Client: The target is Cmr5, a CRISPR type III-B/RAMP module-associated protein from Thermoprotei.

Target sequence: MSEVVKYSLSCIEALINEKVDKDVLRSFRARARSIPSDMFMHGFIYTMTLLAARSSRSILEKGLKEVDCKNIVKEISSLKGVGSDERGYGLYGAMILYILKRLNALKSETFNDLIREASGNPVVEFKTRIVLEWLKRFSEAYIEE

Starting minibinder: MSESERSEIRREMRELRQDFEEARRDFREFAANNGGDDDDADFLAELKAAFLRVLAALRRQSQ

Here is the predicted structure of the unmutated complex.
């Protein structure tokens, strides 16, 4: 089992095992099904900016800083005063960044550094396409409509 | 461009090819284990196109 498959699956298992609220899980699943199209059409920087706008830069930065997807899930799913749709976008974006970091595709720890690092870097975009497809497939397999 | 920079781009091209072949194998294995979902053909075609485009971009940088 390749590293990208292993890290993607472990993040989805964390969603299930941490008993994340169903509305948040459904929002996450919706993002996993819809965002790959935005990535294909508009690229990595647009997609990360959209995810940050629908959640926050600080939420996404958890994906750049955490070394365990379980901690990302716990921290984001339990945010107080943050709607389920916002948490769904945030979990999705943070997981993408976490997996890319585990694959050594990124070195950045802040959103601004991420944008600078990814600018003009087609390898990051390519690896992200693979990550998004695994998150989609595992979300469809493990999360109910 | 220095030889060190060209050598690093060649390493990136090798890694890209390895990533693509690994992904293709993994997606095919997943489809086989979960009922042979033929919808994967569109994704694999898109992934191959993206691979070739990125590979071409890296080759131009190494010239």
């Amino acid at each position: 089992m390749s590293e990208v498959v292993k890290y993607s699956l472990s993040c989805i298992e964390a969603l299930i095992n941490e008993k994340v609220d169903k509305d948040v899980l459904r929002s996450f699943r919706a993002r996993a099904r819809s965002i790959p199209s935005d990535m294909f059409m508009h690229g990595f920087i647009y997609t990360m900016t959209l995810l940050a706008a629908r959640s926050s830069r600080s939420i996404l930065e958890k994906g750049l800083k955490e070394v365990d997807c379980k901690n990302i899930v716990k921290e984001i799913s339990s945010l107080k005063g943050v709607g389920s749709d916002e948490r769904g976008y945030g979990l999705y974006g943070a997981m993408i960044l976490y997996i890319l970091k585990r694959l050594n595709a990124l070195k950045s720890e802040t959103f601004n550094d991420l944008i600078r690092e990814a600018s003009g870097n087609p390898v990051v975009e390519f690896k992200t396409r693979i990550v998004l497809e695994w998150l989609k497939r595992f979300s469809e397999a493990y999360i109910e409509e | 461009m220095s030889e060190s920079e060209r050598s690093e781009i060649r390493r990136e091209m090798r890694e890209l090819r390895q990533d693509f072949e690994e992904a293709r194998r993994d997606f095919r294995e997943f489809a086989a284990n979960n009922g042979g979902d033929d919808d994967d053909a569109d994704f694999l075609a898109e992934l191959k196109a993206a691979f070739l485009r990125v590979l071409a971009a890296l080759r131009r940088q190494s010239q």

Consultant: All structures and binding effects here come from computation rather than measurement.

Client: What does D40G+R53I do to the binder?

Consultant: It is predicted to diminish binding sharply. Asp40, on the binder's second helix, loses its salt bridge to target Arg137, and Phe27, on the first, loses target Ile130. Ile53 removes a positive charge near target Arg129 but makes no lasting contact. Glycine may also loosen the helix.

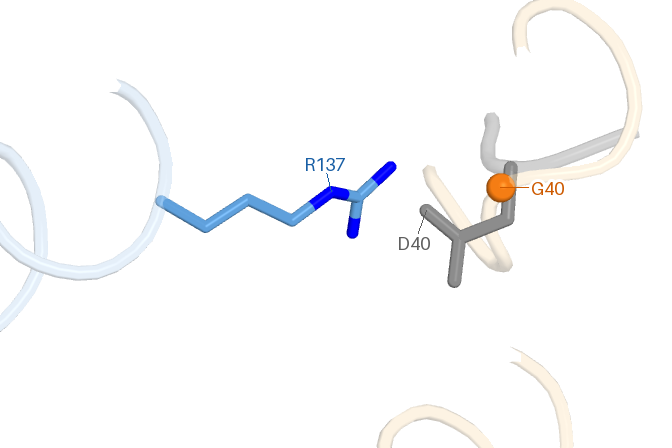
D40G beside Arg137, with the old side chain in gray, the new in orange and target residues in blue. These views use one predicted model apiece and draw its polar contacts as dashes; some don't hold up in repeat predictions, and the text doesn't count them.

Client: And R17N+F30Y+R53S?

Consultant: Predicted binding is essentially unchanged. Position 17 stays clear of the target, and Tyr30 keeps an aromatic ring against target Trp134 and Arg137. Ser53 also removes the charge near target Arg129, with no evident net gain.

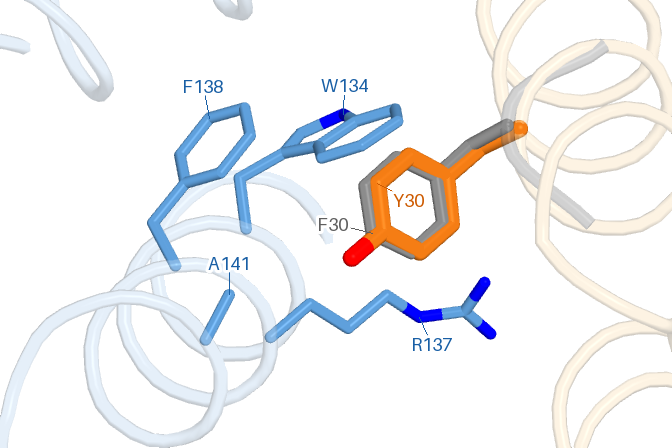
F30Y with target Trp134, Arg137, Phe138 and Ala141.

Client: What about F27I+F30L+A50S?

Consultant: This candidate is predicted to bind about as well as the start. Phe27 spans target Ile130, Glu133, Trp134 and Arg137, whereas the smaller Ile27 and Leu30 reach only Trp134. New polar contacts may compensate: Ser50 hydrogen-bonds to target Arg129, and binder Glu15 pairs with target Lys127.

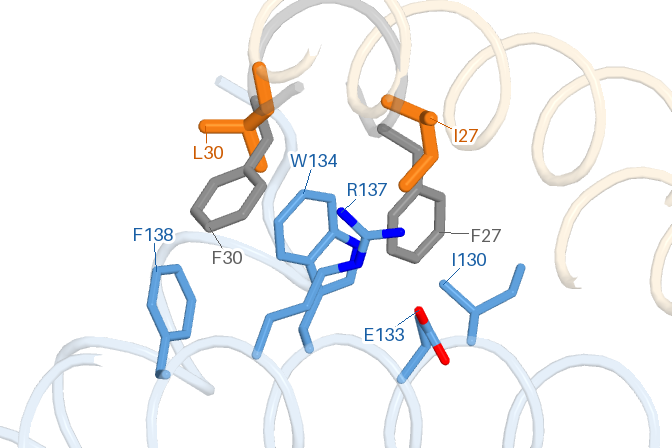
F27I+F30L with target Ile130, Glu133, Trp134 and Arg137.

Client: How does L16S+F27W+F30E fare?

Consultant: It is predicted to impair binding severely, with no reliable bound arrangement to inspect. Plausibly, serine removes Leu16's hydrophobic cover from target Phe126, tryptophan fits poorly at 27, and glutamate puts a charge against target Trp134.

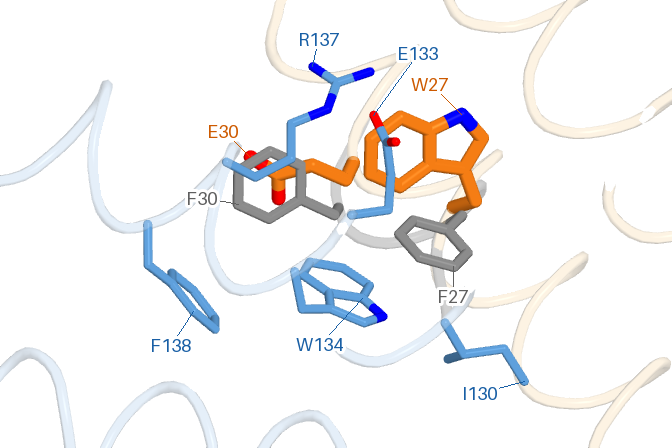
F27W+F30E with target Ile130, Glu133, Trp134 and Arg137.

Client: Suppose we take F20Q+E22P+D26Y?

Consultant: That is predicted to diminish binding greatly, and the binder's placement becomes uncertain. In the starting design, Phe20 rests on target Phe126, Glu22 touches target Ser2, and Asp26 hydrogen-bonds to that serine. All are replaced, and proline probably disrupts the first helix.

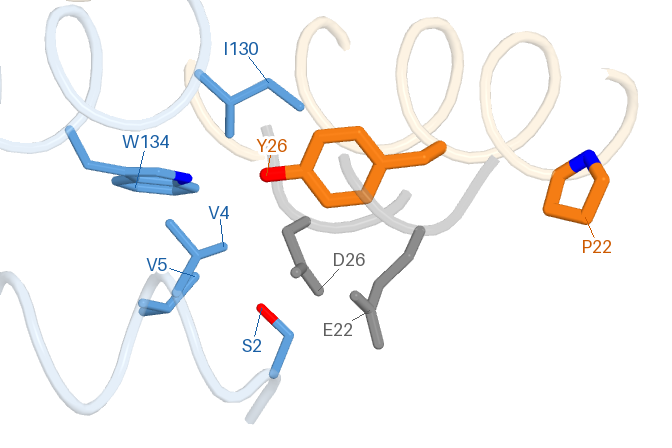
E22P+D26Y laid onto the earlier design's pose, near target Ser2, Val5 and Trp134.

Client: What happens with F27I+F43N?

Consultant: The pair is predicted to impair binding heavily, leaving no trustworthy complex. Ile27 was tolerated in other company, so suspicion falls on replacing Phe43, which lies against target Glu133, or on losing both rings together.

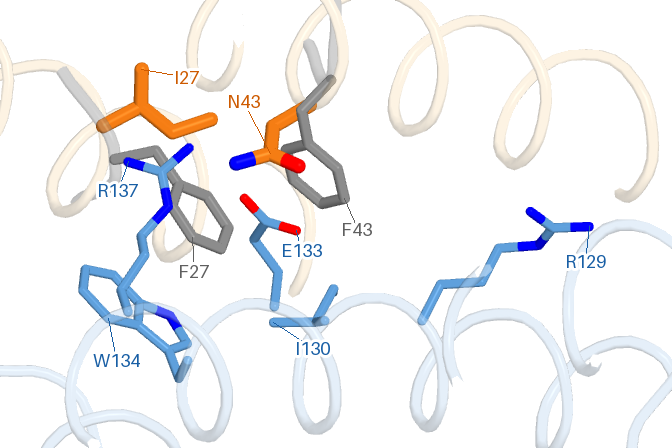
F27I+F43N laid onto the earlier design's pose, near target Arg129, Glu133 and Trp134.

Client: And L47Y+F51M+V54Y?

Consultant: Binding is predicted to diminish steeply, again without a dependable pose. Leu47 and Phe51 normally flank target Phe126, while Val54 meets target Pro122 and Val123. The bulky, partly polar tyrosines may crowd this hydrophobic patch.

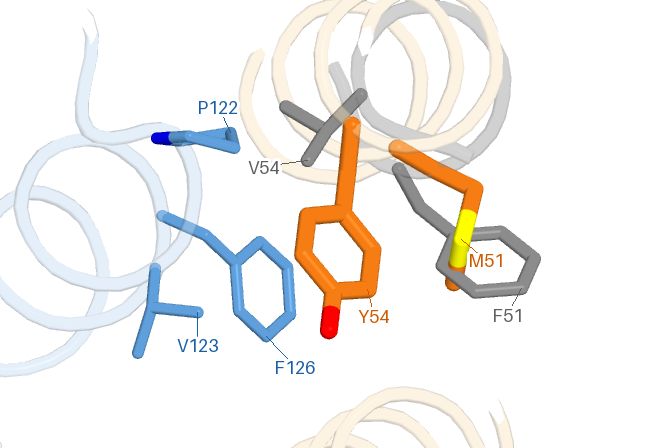
F51M+V54Y with target Pro122, Val123 and Phe126.

Client: How about F27W+F43L+A50V?

Consultant: These mutations are predicted to impair binding badly, and no convincing complex emerges. Tryptophan adds bulk at 27, leucine removes the ring beside target Glu133, and branched valine may not fit where Ala50 meets target Phe126 and Arg129. Their effects cannot be separated.

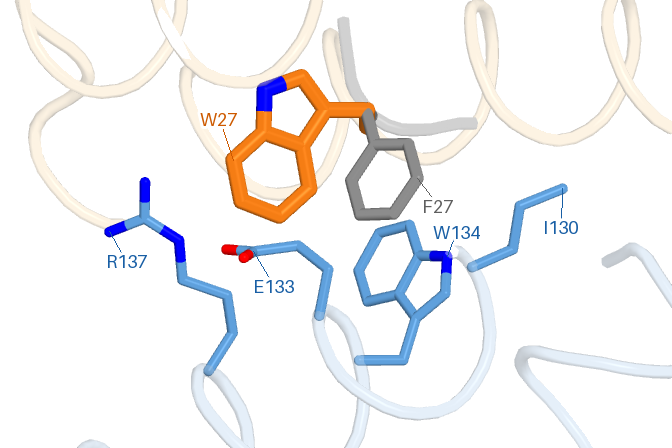
F27W with target Ile130, Glu133, Trp134 and Arg137.

Client: What follows from F27M+A50G+R53A?

Consultant: It is predicted to diminish binding drastically. Met27 keeps target Trp134 and Arg137 but misses Ile130 and Glu133. Gly50 only grazes target Phe126 and Arg129, and Ala53 makes no stable contact. Unlike the earlier Ser50, glycine offers no hydroxyl to offset losses at 27.

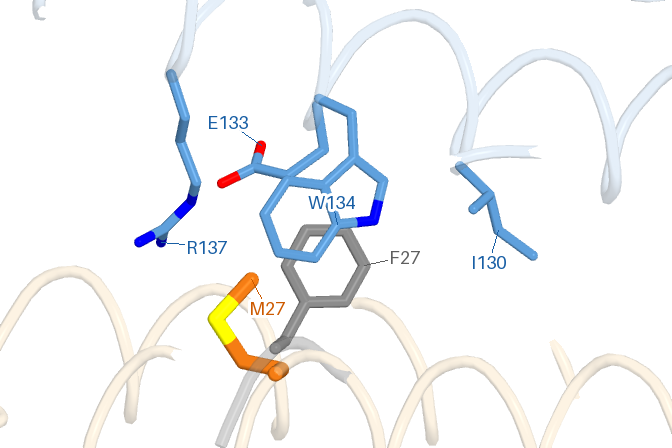
F27M with target Ile130, Glu133, Trp134 and Arg137.

Client: Does L16I+F30M change anything?

Consultant: It is predicted to impair binding. Ile16 adds target Val123 to its Phe126 contact, Met30 retains target Trp134 and Arg137, and Glu15 gains a salt bridge to target Lys127. Phe27 slips off target Ile130, but the contacts do not clearly explain the decline.

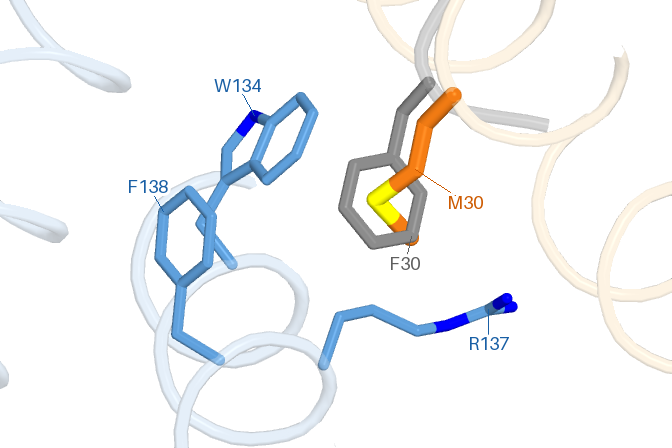
F30M with target Trp134, Arg137 and Phe138.

Client: And D26N+F30W?

Consultant: That candidate is predicted to diminish binding strongly. Trp30 reaches further, to target Phe138 and Ala141, but Asn26 loses target Val5 and the hydrogen bond to Ser2. Ala50 also leaves target Phe126 and Arg129, suggesting that the binder shifts.

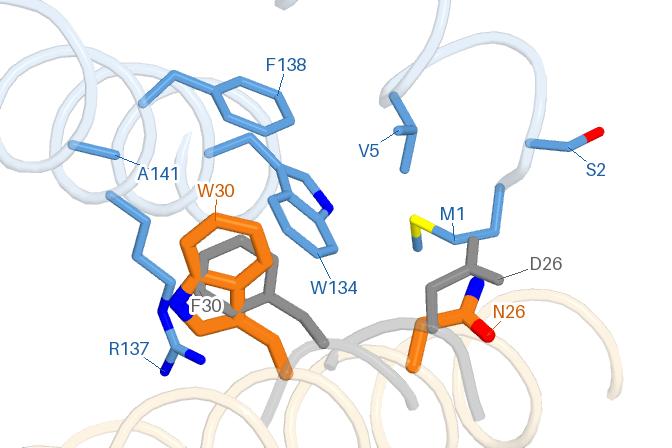
D26N+F30W with target Ser2, Val5, Trp134, Phe138 and Ala141.

Client: What about A50S+A57I?

Consultant: It is predicted to boost binding, and replaces the start as the current lead. Ser50 trades alanine's contact with target Phe126 for a hydrogen bond to Arg129. Ile57 reaches target Pro122, which alanine did not, extending the hydrophobic contact along the second helix. Either or both could be responsible.

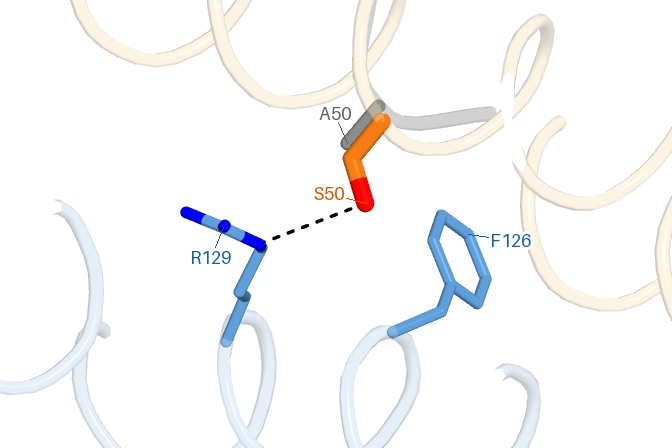
A50S with target Phe126 and Arg129.

Client: On that background, what does F43D+V54R+I57L do?

Consultant: It is predicted to impair binding severely. Asp43 and Arg54 form salt bridges to target Arg137 and Glu125 respectively, and Leu57 keeps target Pro122. However, Asp43 sits near the like charge of target Glu133, while Phe27 and Leu47 both lose target Ile130. The new ion pairs apparently cannot make up for that.

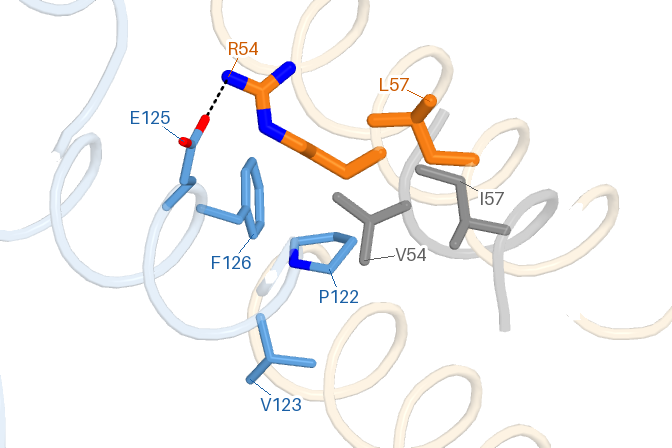
V54R+I57L with target Pro122, Val123, Glu125 and Phe126.

Client: How does F30Y+D40T+V54A compare?

Consultant: This set is predicted to improve binding, so it becomes the current lead, with Ser50 and Ile57 retained. Tyr30 keeps target Trp134 and Arg137, and Thr40 swaps the Arg137 salt bridge for a hydrogen bond. Ala54 keeps target Pro122 but releases Val123. Phe43 gains target Arg129 while Asp26 loses Val5, hinting at a reseating that no single mutation can claim.

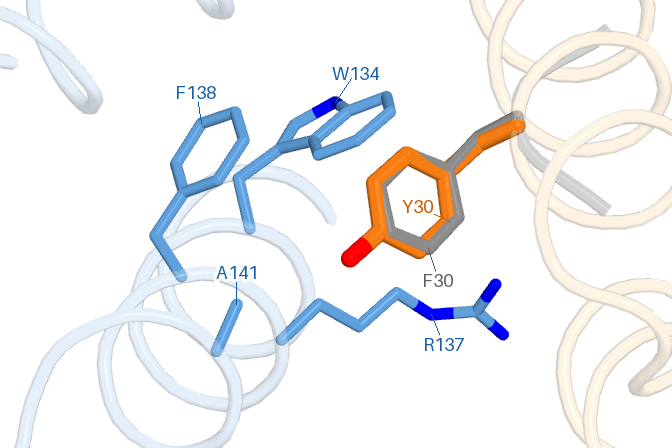
F30Y with target Trp134, Arg137, Phe138 and Ala141.

Client: And A23E+F43M?

Consultant: Binding is predicted to diminish sharply. Glu23 adds hydrogen bonds to target Ser2 and Trp134, but burying a charge where alanine nestles against target Ile130 may cost more than they return. Met43 keeps target Glu133 and loses Arg129.

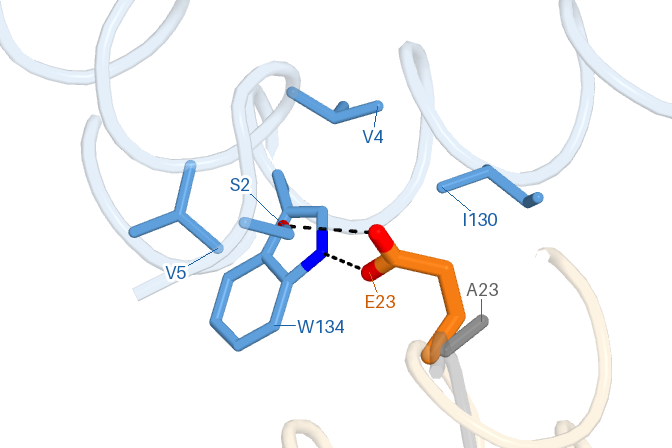
A23E with target Ser2, Val4, Ile130 and Trp134.

Client: What comes of E22D+F27W+F43N?

Consultant: It is predicted to impair binding greatly. The shorter Asp22 loses target Ser2, Trp27 retains only target Glu133, and Asn43 disengages. Thr40's hydrogen bond to target Arg137 also goes. Like the earlier Trp27 candidates, it suggests that a larger ring need not fit better.

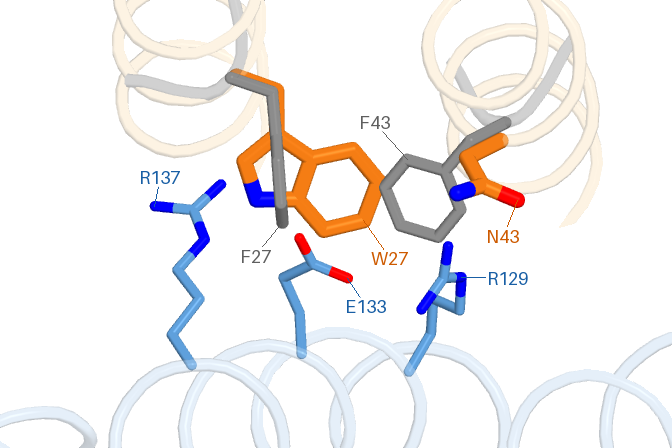
F27W+F43N, with the old binder laid onto the new pose, near target Arg129, Glu133 and Arg137.

Client: How about D19A+F20Y+F43Y?

Consultant: Predicted binding stays about level, and the current lead stands. Ala19 gives up the salt bridge to target Lys127, but Glu15 forms one instead. Tyr20 stays on target Phe126, and Tyr43 keeps target Glu133 while hydrogen-bonding to the backbone of Arg129. Preserving both rings probably explains the tolerance.

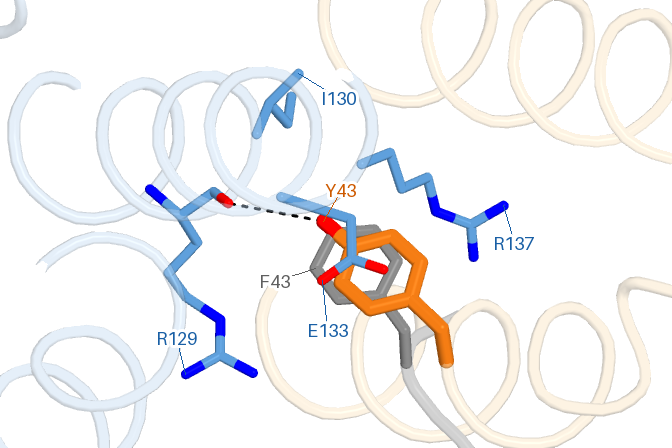
F43Y with target Arg129, Ile130, Glu133 and Arg137.

Client: And L16F+E22K?

Consultant: The pair is predicted to diminish binding. Phe16 touches target Val123 as well as Phe126, while Lys22 reverses a charge and scarcely reaches target Ser2. As with Ile16, a wider contact comes without an overall benefit, though the partner mutation could be responsible.

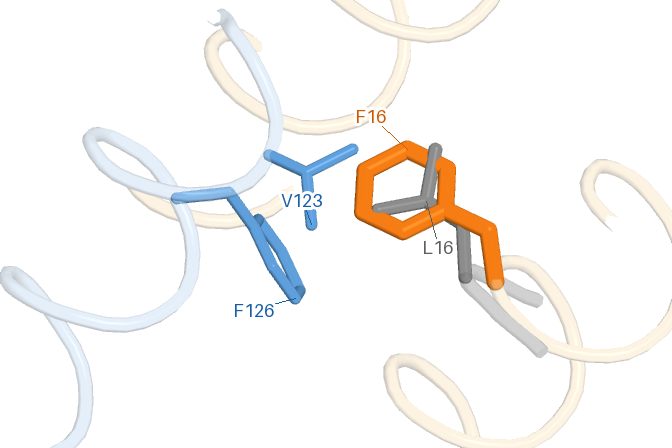
L16F with target Val123 and Phe126.

Client: What does D19Q+D26I+T40D do?

Consultant: It is predicted to impair binding heavily. Gln19 loses the salt bridge to target Lys127, and Ile26 exchanges the Ser2 hydrogen bond and Trp134 contact for target Met1. Asp40 restores its salt bridge to target Arg137, yet Phe27 loses Ile130 and Tyr30 loses Trp134. Since Asp19 could be replaced earlier, position 26 is a likelier culprit, though unproven.

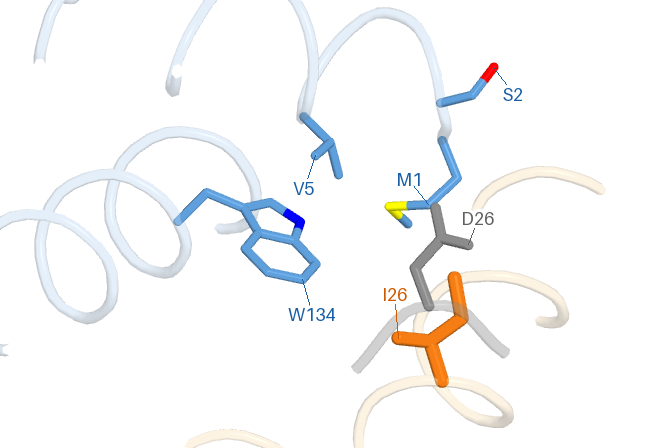
D26I with target Met1, Ser2, Val5 and Trp134.

Client: Which design comes out best overall?

Consultant: The one carrying F30Y+D40T+A50S+V54A+A57I, which is predicted to bind better than the start, with a confidently modelled interface.

Its sequence: MSESERSEIRREMRELRQDFEEARRDFREYAANNGGDDDTADFLAELKASFLRALAILRRQSQ

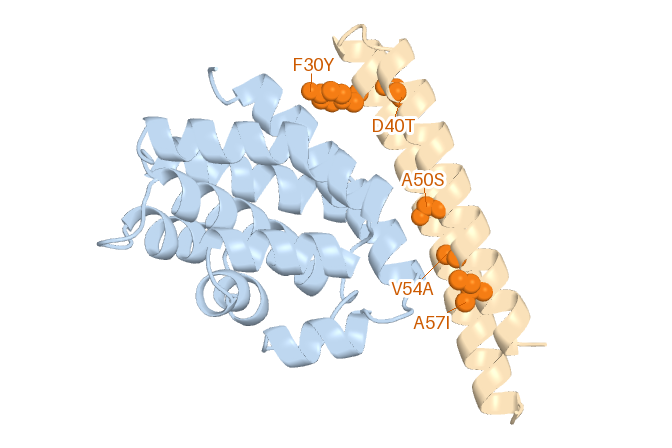
The final complex, with the target pale blue, the binder pale orange and side chains that differ from the start as orange spheres.

Client: So what does this target want from a binder?

Consultant: The predictions favor hydrophobic cover over two patches, though mutations always came in groups, so individual preferences are inferred. Binder Leu16, Phe20, Leu47 and Phe51 surround target Phe126, with small Ala54 and larger Ile57 against neighboring Pro122. Further along, Ala23 and Phe27 meet target Ile130, while Phe27 and phenylalanine or tyrosine at 30 cover Trp134 and Arg137. Position 43 does best with phenylalanine or tyrosine beside target Arg129 and Glu133.

Around these, the predictions favor polar partners: Asp26 for target Ser2, an acid at 19 or 15 for Lys127, threonine or aspartate at 40 for Arg137, and Ser50 for Arg129. In the best design, binder Glu46 also pairs with Arg129, and Arg53 with target Glu125.

They disfavor candidates with glycine or proline within the helices, tryptophan at 27 or 30, a nonaromatic residue at 43, a replacement for Asp26, or charge at 23, 30 or 54. Extra contacts seem to help only when the existing fit survives.